Designing a nanobody against the copper chaperone PCu(A)C

The target is PCu(A)C from Pseudomonadota: MRRLMAALLCIGFVSAPAAADEVKAGTITIADAWARATPPAAQVGGAYLILKNAGSPDKLVSASTPVAERTEFHRMSLEDGVMKMRHLPAIEVPAHGTIELKPGGTHLMLVGLKQPLKEGERFPLTLRFERSGTVELQVAVRKMGASGHGSH

The starting nanobody, numbered sequentially along its chain: QVQLQESGGGLVQAGGSLRLSCAASEHISYLFSMGWFRQAPGKEREFVAAIVFIDDVGYYADSVKGRFTISRDNAKRTQYLQMSSLKPEDTAVYYCAALRTSGPFSKPENYDYWGQGTQVTVSS

In silico complex, binder last:
């Protein structure tokens, strides 16, 4: 009857899977997924992760999360002397390669945030790879000043 | 609508340092970026630096990389430009600016809000 309530509480604390925050989709390992906390009026957020590919070339072709209206891939670009965040239709993941999404480089732009991202919370993120399929993972929200991937 | 007020300009010898501040009349959390532009007499307004709020990273014109640092303090609704190793060619009026929505952030014509400017003069 209410054994599920106790199990849910235990899962919430025990599985703070900082040591096991890696998730696999086929040959792709996704690690260290995090986002910066946002203030209440922010319209966009940034999320970051590491992709490791143990197999053939693949592409991250879409991402989604219930905390935003849509998710886009962006890279800092300098084109003809103009700095901007360039939209990418996909993120290439080379065979046996590692791709790091990070501040100042490539990131997931969470567009149309439905609520602020609060430090210490987690939210689900669904990733779809062209070859390796679809996977859901949890994104850890870090403090507003966070600037890079931390130790695992 | 946010209003921007620069301070911290002045006269300094070459090799010296200054810290410019840009105070906002309201919270700045909804902005895409805030930046600094400068204009010397007879020249067009040029990009100096911007902080992009999604990644909290500073971006710099080549002429100031390694010498200038941009930062922000949301609680004080203020951004800062720390200028070091100043050169006479850094002499200009420095303008704080804010960009409301995503777009090219190194072009002055894309910015929505502007301060009135603060003079920086670097003597040899």
């Amino acid at each position: 009857m209410r054994r599920l309530m106790a199990a849910l509480l235990c899962i919430g604390f025990v599985s703070a899977p900082a040591a096991a925050d890696e998730v696999k989709a086929g040959t792709i390992t996704i690690a260290d997924a995090w986002a910066r906390a946002t203030p209440p009026a922010a319209q966009v957020g940034g999320a970051y992760l590491i992709l490791k590919n143990a197999g053939s070339p693949d592409k991250l072709v879409s991402a989604s999360t219930p905390v935003a209206e849509r998710t886009e891939f962006h890279r800092m670009s300098l084109e003809d002397g103009v700095m901007k965040m360039r939209h990418l239709p996909a993120i290439e993941v080379p065979a046996h390669g590692t791709i790091e999404l990070k501040p100042g480089g490539t990131h997931l732009m969470l567009v149309g945030l439905k609520q602020p991202l609060k430090e210490g919370e987690r939210f689900p993120l669904t990733l779809r790879f062209e070859r390796s399929g679809t996977v859901e993972l949890q994104v850890a929200v870090r403090k507003m000043g966070a600037s890079g991937h931390g130790s695992h | 609508q946010v209003q921007l007020q620069e301070s911290g300009g002045g006269l300094v010898q070459a090799g010296g340092s200054l810290r410019l501040s840009c105070a906002a009349s309201e919270h700045i959390s909804y902005l895409f970026s805030m930046g600094w532009f400068r204009q010397a007499p007879g020249k067009e307004r040029e990009f100096v630096a911007a902080i992009v709020f999604i990644d909290d990273v500073g971006y710099y014109a080549d002429s100031v990389k390694g010498r200038f640092t941009i930062s922000r303090d949301n609680a004080k609704r203020t951004q800062y430009l720390q200028m070091s190793s100043l050169k006479p060619e850094d002499t200009a009026v420095y303008y704080c600016a804010a960009l409301r929505t995503s777009g090219p952030f190194s072009k002055p014509e894309n910015y929505d809000y502007w301060g009135q400017g603060t003079q920086v003069t670097v003597s040899s």

All structures and effects on binding here are a model's predictions, and none has been measured.

1. What do G103->A and S106->T do in the binder's CDR3? G103 grazes the target's K84, while S106 rests against the target's M83 and hydrogen-bonds to its backbone. Result: predicted binding is greatly reduced, and the model cannot place the nanobody reliably. Each replacement adds a methyl group, which may crowd the loop or alter its shape. The starting design remains the incumbent.

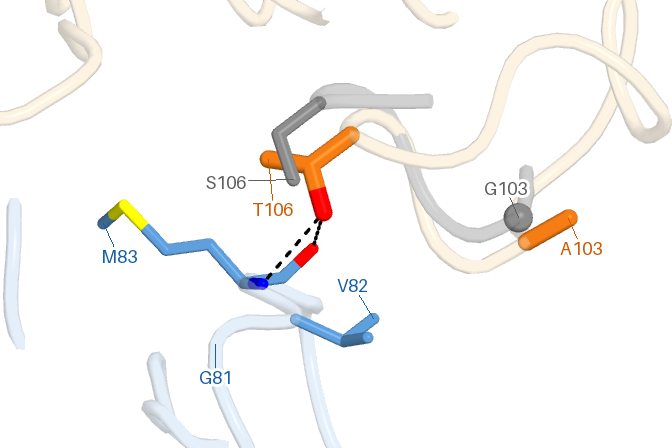
S106->T and G103->A near the target's G81, V82 and M83, with old side chains gray, new ones orange and target residues blue. Each close-up shows one of several predicted models, with close polar atoms joined by dashes; only those that persist from model to model count as bonds in the text.

2. How does S106->T fare alongside I54->G and Y59->K in CDR2? I54 lies against the target's G45, G46, H107 and M109, with a backbone hydrogen bond to its R36. Y59 contacts the target's M76 and M85, and S106 its M83. Result: a large reduction in predicted binding, with no dependable docking. Glycine probably leaves a hollow, and lysine puts a charge beside methionines, though threonine could also contribute.

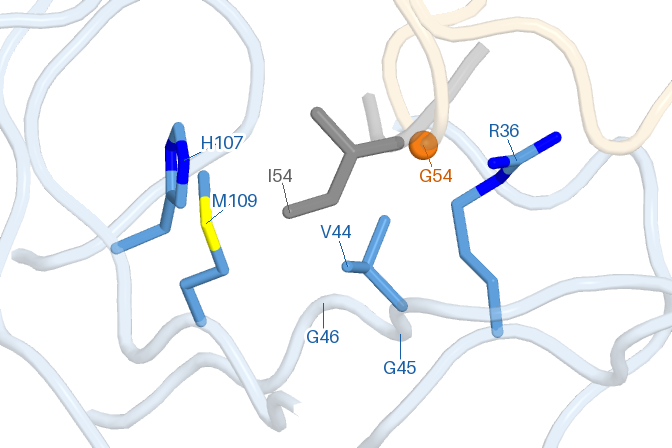
I54->G, laid onto the earlier design's pose, near the target's G45, G46, H107 and M109.

3. What happens with D56->E, K107->Y and Y111->I? In CDR2, D56 forms a salt bridge with the target's R36. In CDR3, K107 leans on the target's V82, and Y111 has no lasting target contact. Result: predicted binding is sharply reduced, and the pose becomes uncertain. Glutamate keeps the charge but lengthens the side chain, while the other replacements may disturb CDR3. Their effects cannot be separated.

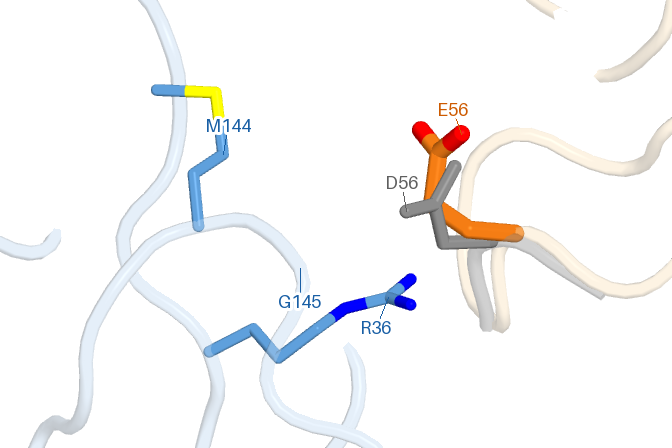
D56->E with the target's R36, M144 and G145.

4. What comes of the glycine replacements S29->G and P104->G? S29 in CDR1 sits against the target's P39, and P104 in CDR3 against its V82. Result: predicted binding is improved, and this design becomes the incumbent. G29 now skims the target's loop from P39 to Q43, and G104 brushes its V82, M83 and K84. Such light contacts do not explain the gain, but extra backbone freedom may let either binder loop settle better.

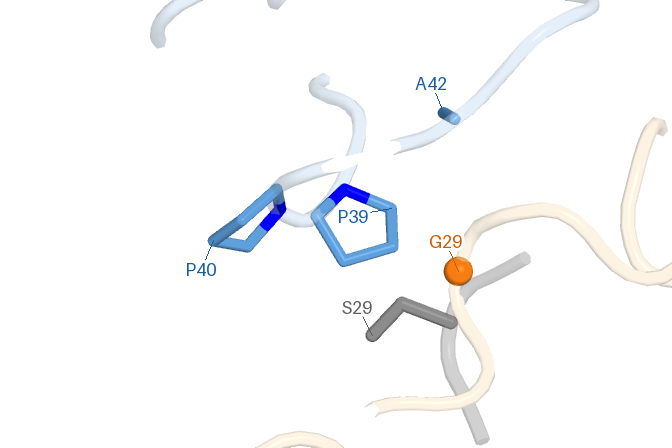
S29->G beside the target's P39, P40 and A42.

5. How does CDR2 respond to I54->F with Y59->N? In the incumbent, I54 covers the target's G45, G46 and M109 and bonds through its backbone to the target's R36. Y59 meets the target's M76. Result: predicted binding is reduced, so neither replacement is kept. F54 retains the isoleucine's contacts and adds the target's V44, M85 and H107, while N59 touches the target's M83 instead of M76. Losing the tyrosine ring beside a methionine may cost more than the wider contact at 54 returns.

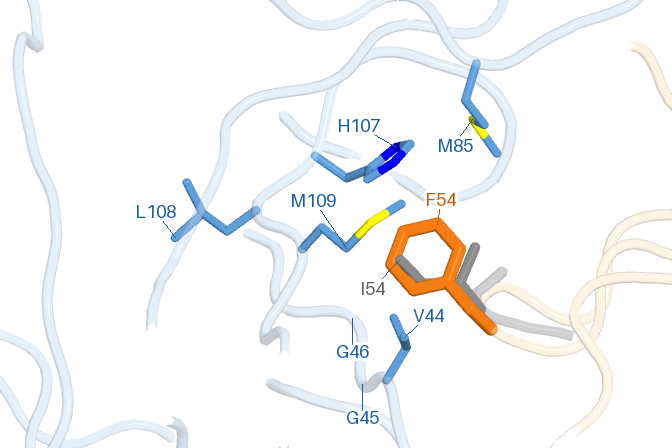
I54->F among the target's V44, G45, G46, M85, H107 and M109.

6. What about Y30->G and F32->W in CDR1? Y30 touches the target's Q43, and F32 rests on its M85. Result: the model finds no convincing complex, and predicted binding is greatly reduced. Tryptophan may fit poorly in the phenylalanine's place, or removing the tyrosine may loosen the loop.

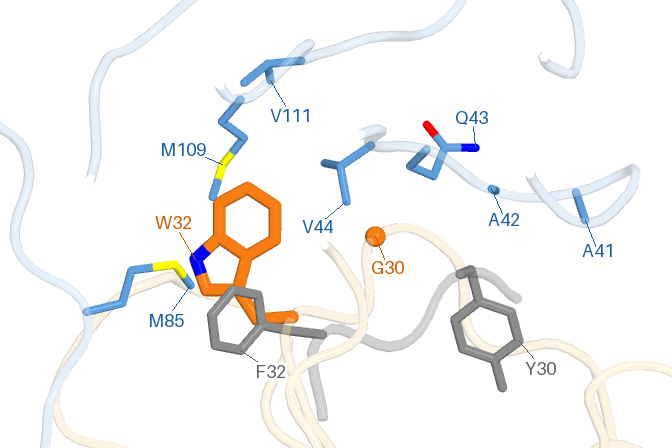
F32->W and Y30->G near the target's Q43, V44, M85 and M109.

7. What follows from D56->G and S106->N? D56 in CDR2 holds the salt bridge to the target's R36, and S106 in CDR3 hydrogen-bonds to the backbone of its M83. Result: predicted binding is improved, and both replacements pass into the new incumbent. G56 only grazes the target's R36, so the salt bridge is dispensable in this combination. N106 bonds to the target's backbone at both G81 and M83, and lies against its V82 and M83. The amide's longer reach plausibly helps, although the glycine may share the credit.

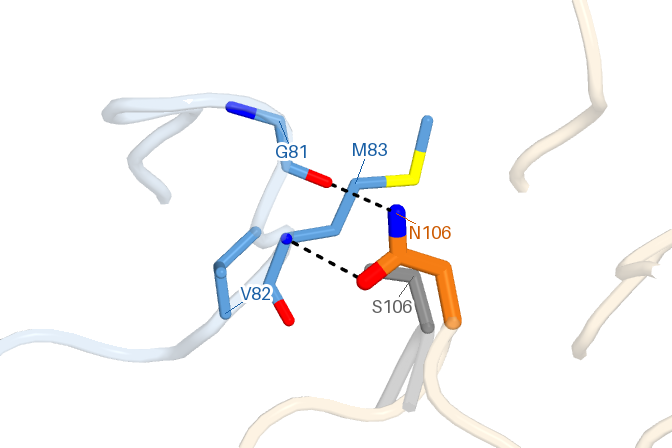
S106->N beside the target's G81, V82 and M83.

8. Where do F32->M and F53->E lead? F32 in CDR1 contacts the target's M85, and F53 in CDR2 makes a backbone hydrogen bond to its R36. Result: predicted binding is much reduced, and no trustworthy pose emerges. Both replacements remove an aromatic ring. Methionine is greasy but floppy, and glutamate brings a charge where the phenylalanine may have supported the loop.

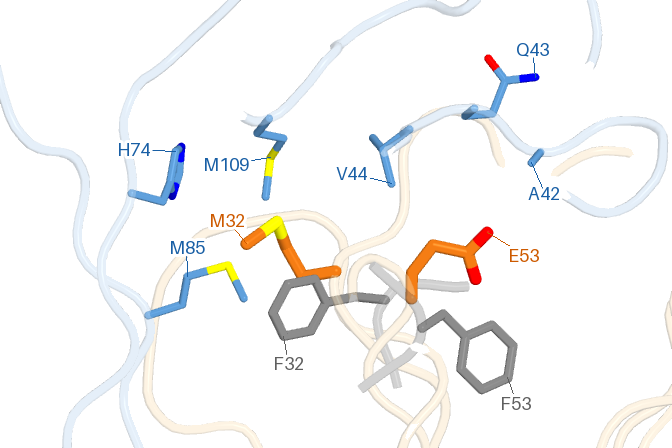
F32->M and F53->E near the target's V44, H74, M85 and M109.

9. How do Y30->L, D55->E and S102->Y work together? Y30 in CDR1 now touches the target's A41, and S102 in CDR3 brushes its M85. D55 in CDR2 sits against the target's P103 and H107 and hydrogen-bonds to the backbone of its G104. Result: predicted binding is reduced, and the incumbent stays. L30 meets the target's Q43, and Y102 its H74 and M109. E55 keeps the aspartate's contacts and adds the target's M85 and a backbone bond to its R36. The binder's I54 also reaches the target's M85, and the binder's R72 no longer sits near the like charge of the target's R36. These apparent gains leave the decline unexplained.

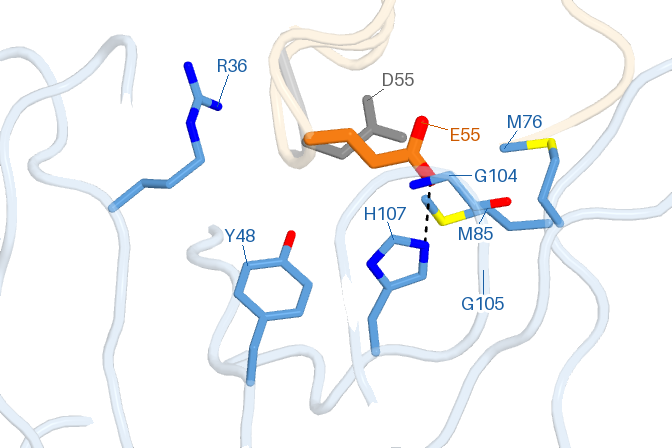
D55->E with the target's R36, M85, G104 and H107.

10. What is the effect of F32->H, F53->Y and D55->V? F32 in CDR1 lies on the target's M85. In CDR2, F53's backbone bonds to the target's R36, while D55 contacts its P103, G104 and H107. Result: a large reduction in predicted binding leaves the docking unresolved. Valine's side chain cannot hydrogen-bond to the target's G104, and both rings become more polar. Any of these could be responsible.

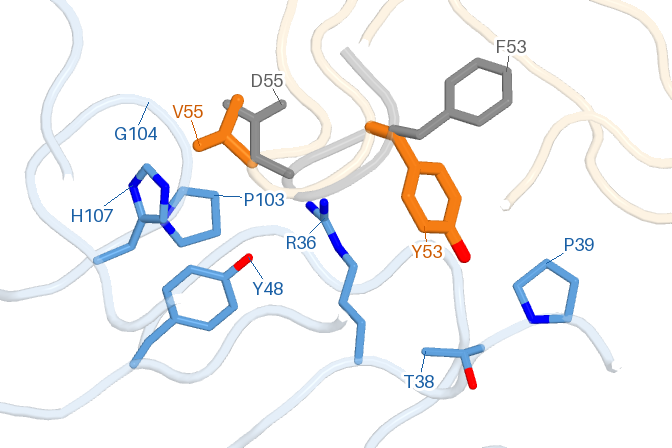
D55->V and F53->Y near the target's R36, P103, G104 and H107.

11. What does I54->F do in the company of T101->N and K107->L? I54 in CDR2 now contacts the target's V44, G45, G46 and M109, plus its R36 through the backbone. In CDR3, T101 makes no regular target contact, and K107 leans on the target's V82. Result: predicted binding is improved, and all three replacements are carried forward. F54 lies across the target's V44, G46, M85 and H107, giving up the isoleucine's other contacts, and D55 loses touch with the target's H107. N101 stays clear of the target, while L107 offers the target's V82 a fully nonpolar partner. Unlike design 5, this one keeps Y59, which may let the ring at 54 pay off, but the other replacements differ too.

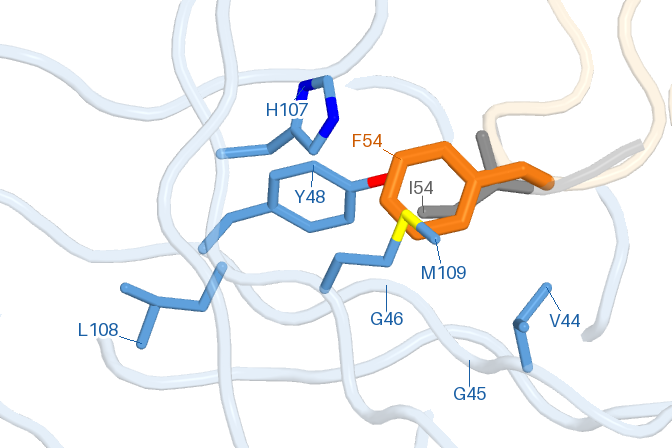
I54->F among the target's V44, G46, Y48 and H107.

12. How does the incumbent take G29->K, F54->I and G103->P? G29 in CDR1 skims the target's P39 to A42, and G103 in CDR3 its M83 and K84. F54 in CDR2 covers the target's V44, G46, M85 and H107. Result: predicted binding is strongly reduced, with no reliable placement on the target. Isoleucine at 54 docked in earlier designs, so suspicion falls more on the lost glycines. As in design 1, position 103 may lack the room or backbone geometry for a side chain.

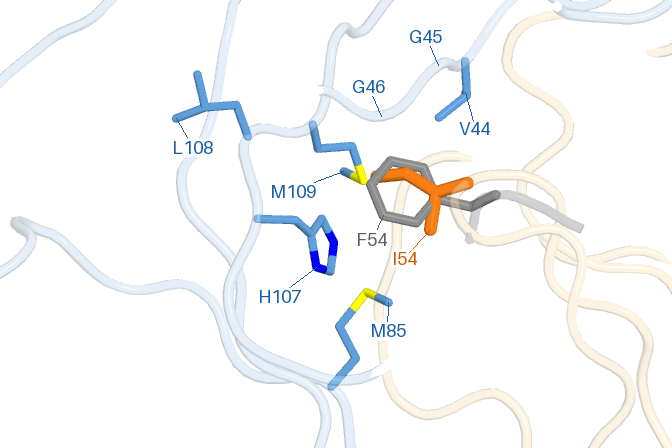
F54->I near the target's V44, G46, M85 and H107.

13. What do R100->K and S102->P bring to CDR3? R100 has no persistent target contact, and S102 lightly touches the target's M85. Result: predicted binding is essentially unchanged, and the incumbent stands. P102 sits more firmly against the target's M85, while K100 keeps the positive charge and stays off the target. The loop appears to tolerate this pair without profiting from it.

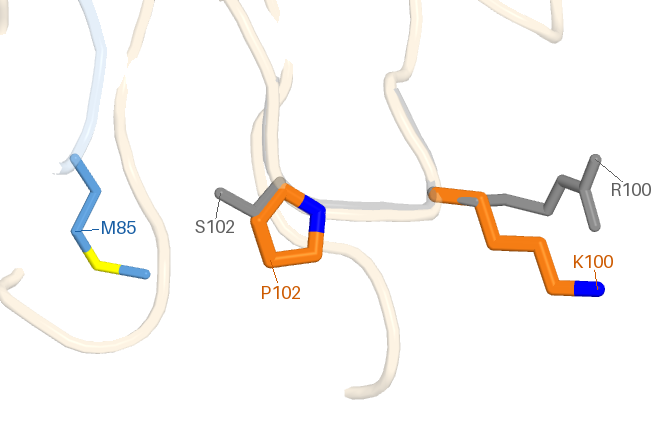
S102->P and R100->K with the target's M85.

14. What if S33->A in CDR1 joins R100->K and S102->P? Neither S33 nor R100 regularly touches the target, and S102 grazes its M85. Result: again, predicted binding is about unchanged, and nothing is adopted. P102 meets the target's M85, while A33 and K100 remain out of contact. Comparison with design 13 suggests that the hydroxyl at 33 matters little.

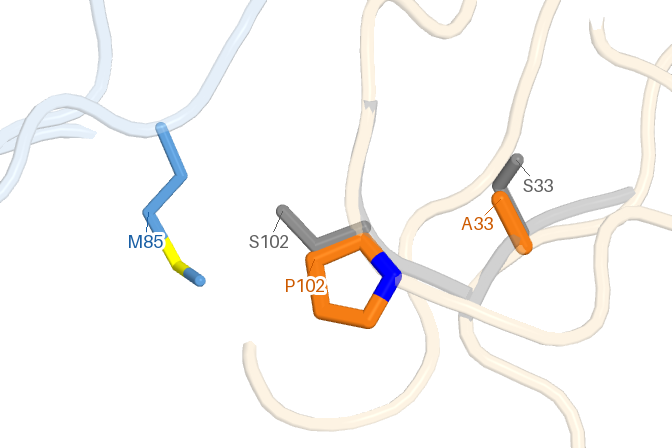
S102->P and S33->A with the target's M85.

15. What happens with F32->T and N106->S? F32 in CDR1 rests on the target's M85. N106 in CDR3 bonds to the target's backbone at G81 and M83 and contacts its V82. Result: predicted binding is greatly reduced. T32 scarcely reaches the target's M85, and S106 keeps hold of the target's M83 but loses its G81 and V82. Both shorter side chains give up contacts, so both probably contribute.

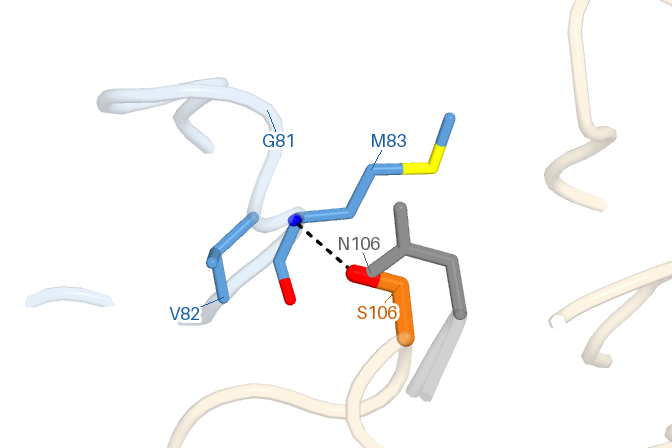
N106->S beside the target's G81, V82 and M83.

The best design overall is design 11, with a confidently modelled interface and predicted binding greatly improved over the start. It carries S29->G, I54->F, D56->G, T101->N, P104->G, S106->N and K107->L.

Its sequence is: QVQLQESGGGLVQAGGSLRLSCAASEHIGYLFSMGWFRQAPGKEREFVAAIVFFDGVGYYADSVKGRFTISRDNAKRTQYLQMSSLKPEDTAVYYCAALRNSGGFNLPENYDYWGQGTQVTVSS

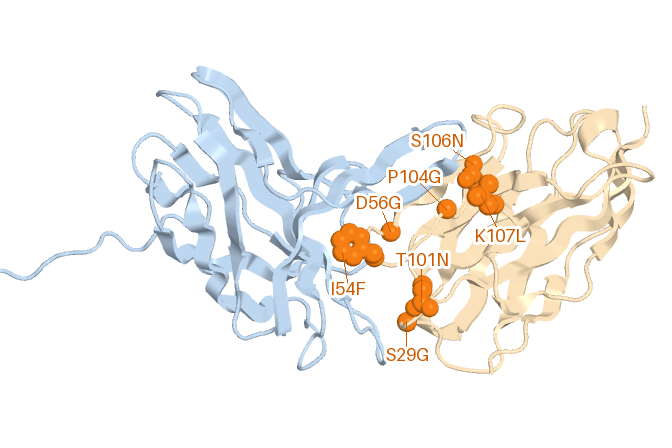
The whole final complex, with the target pale blue, the binder pale orange and side chains that differ from the start as orange spheres.

What does this target want? The predictions favor aromatic rings against its methionines: the binder's F32 on M85, Y59 on M76, F47 on M83 and F105 on M76 and M83. F105 also pairs backbone to backbone with the target's M83. Next to it, they favor an asparagine at 106 that reaches the target's backbone at G81 and M83, and a leucine at 107 against the target's V82.

In CDR2, the favored arrangement is a large hydrophobic side chain at 54 over the target's V44, G46, M85 and H107. Beside it, the short, polar D55 bonds to the target's G104, and V57 lies against the target's P103 and G104. Glycines suit binder positions 29, 56, 103 and 104, and the salt bridge to the target's R36 is not required.

The predictions argue against replacing the binder's F32, F53, D55, Y59 or G103, and against threonine at 106. Every design that did so fared worse, although each carried other replacements, so these are cautions about combinations. Extra contacts alone do not ensure better predicted binding.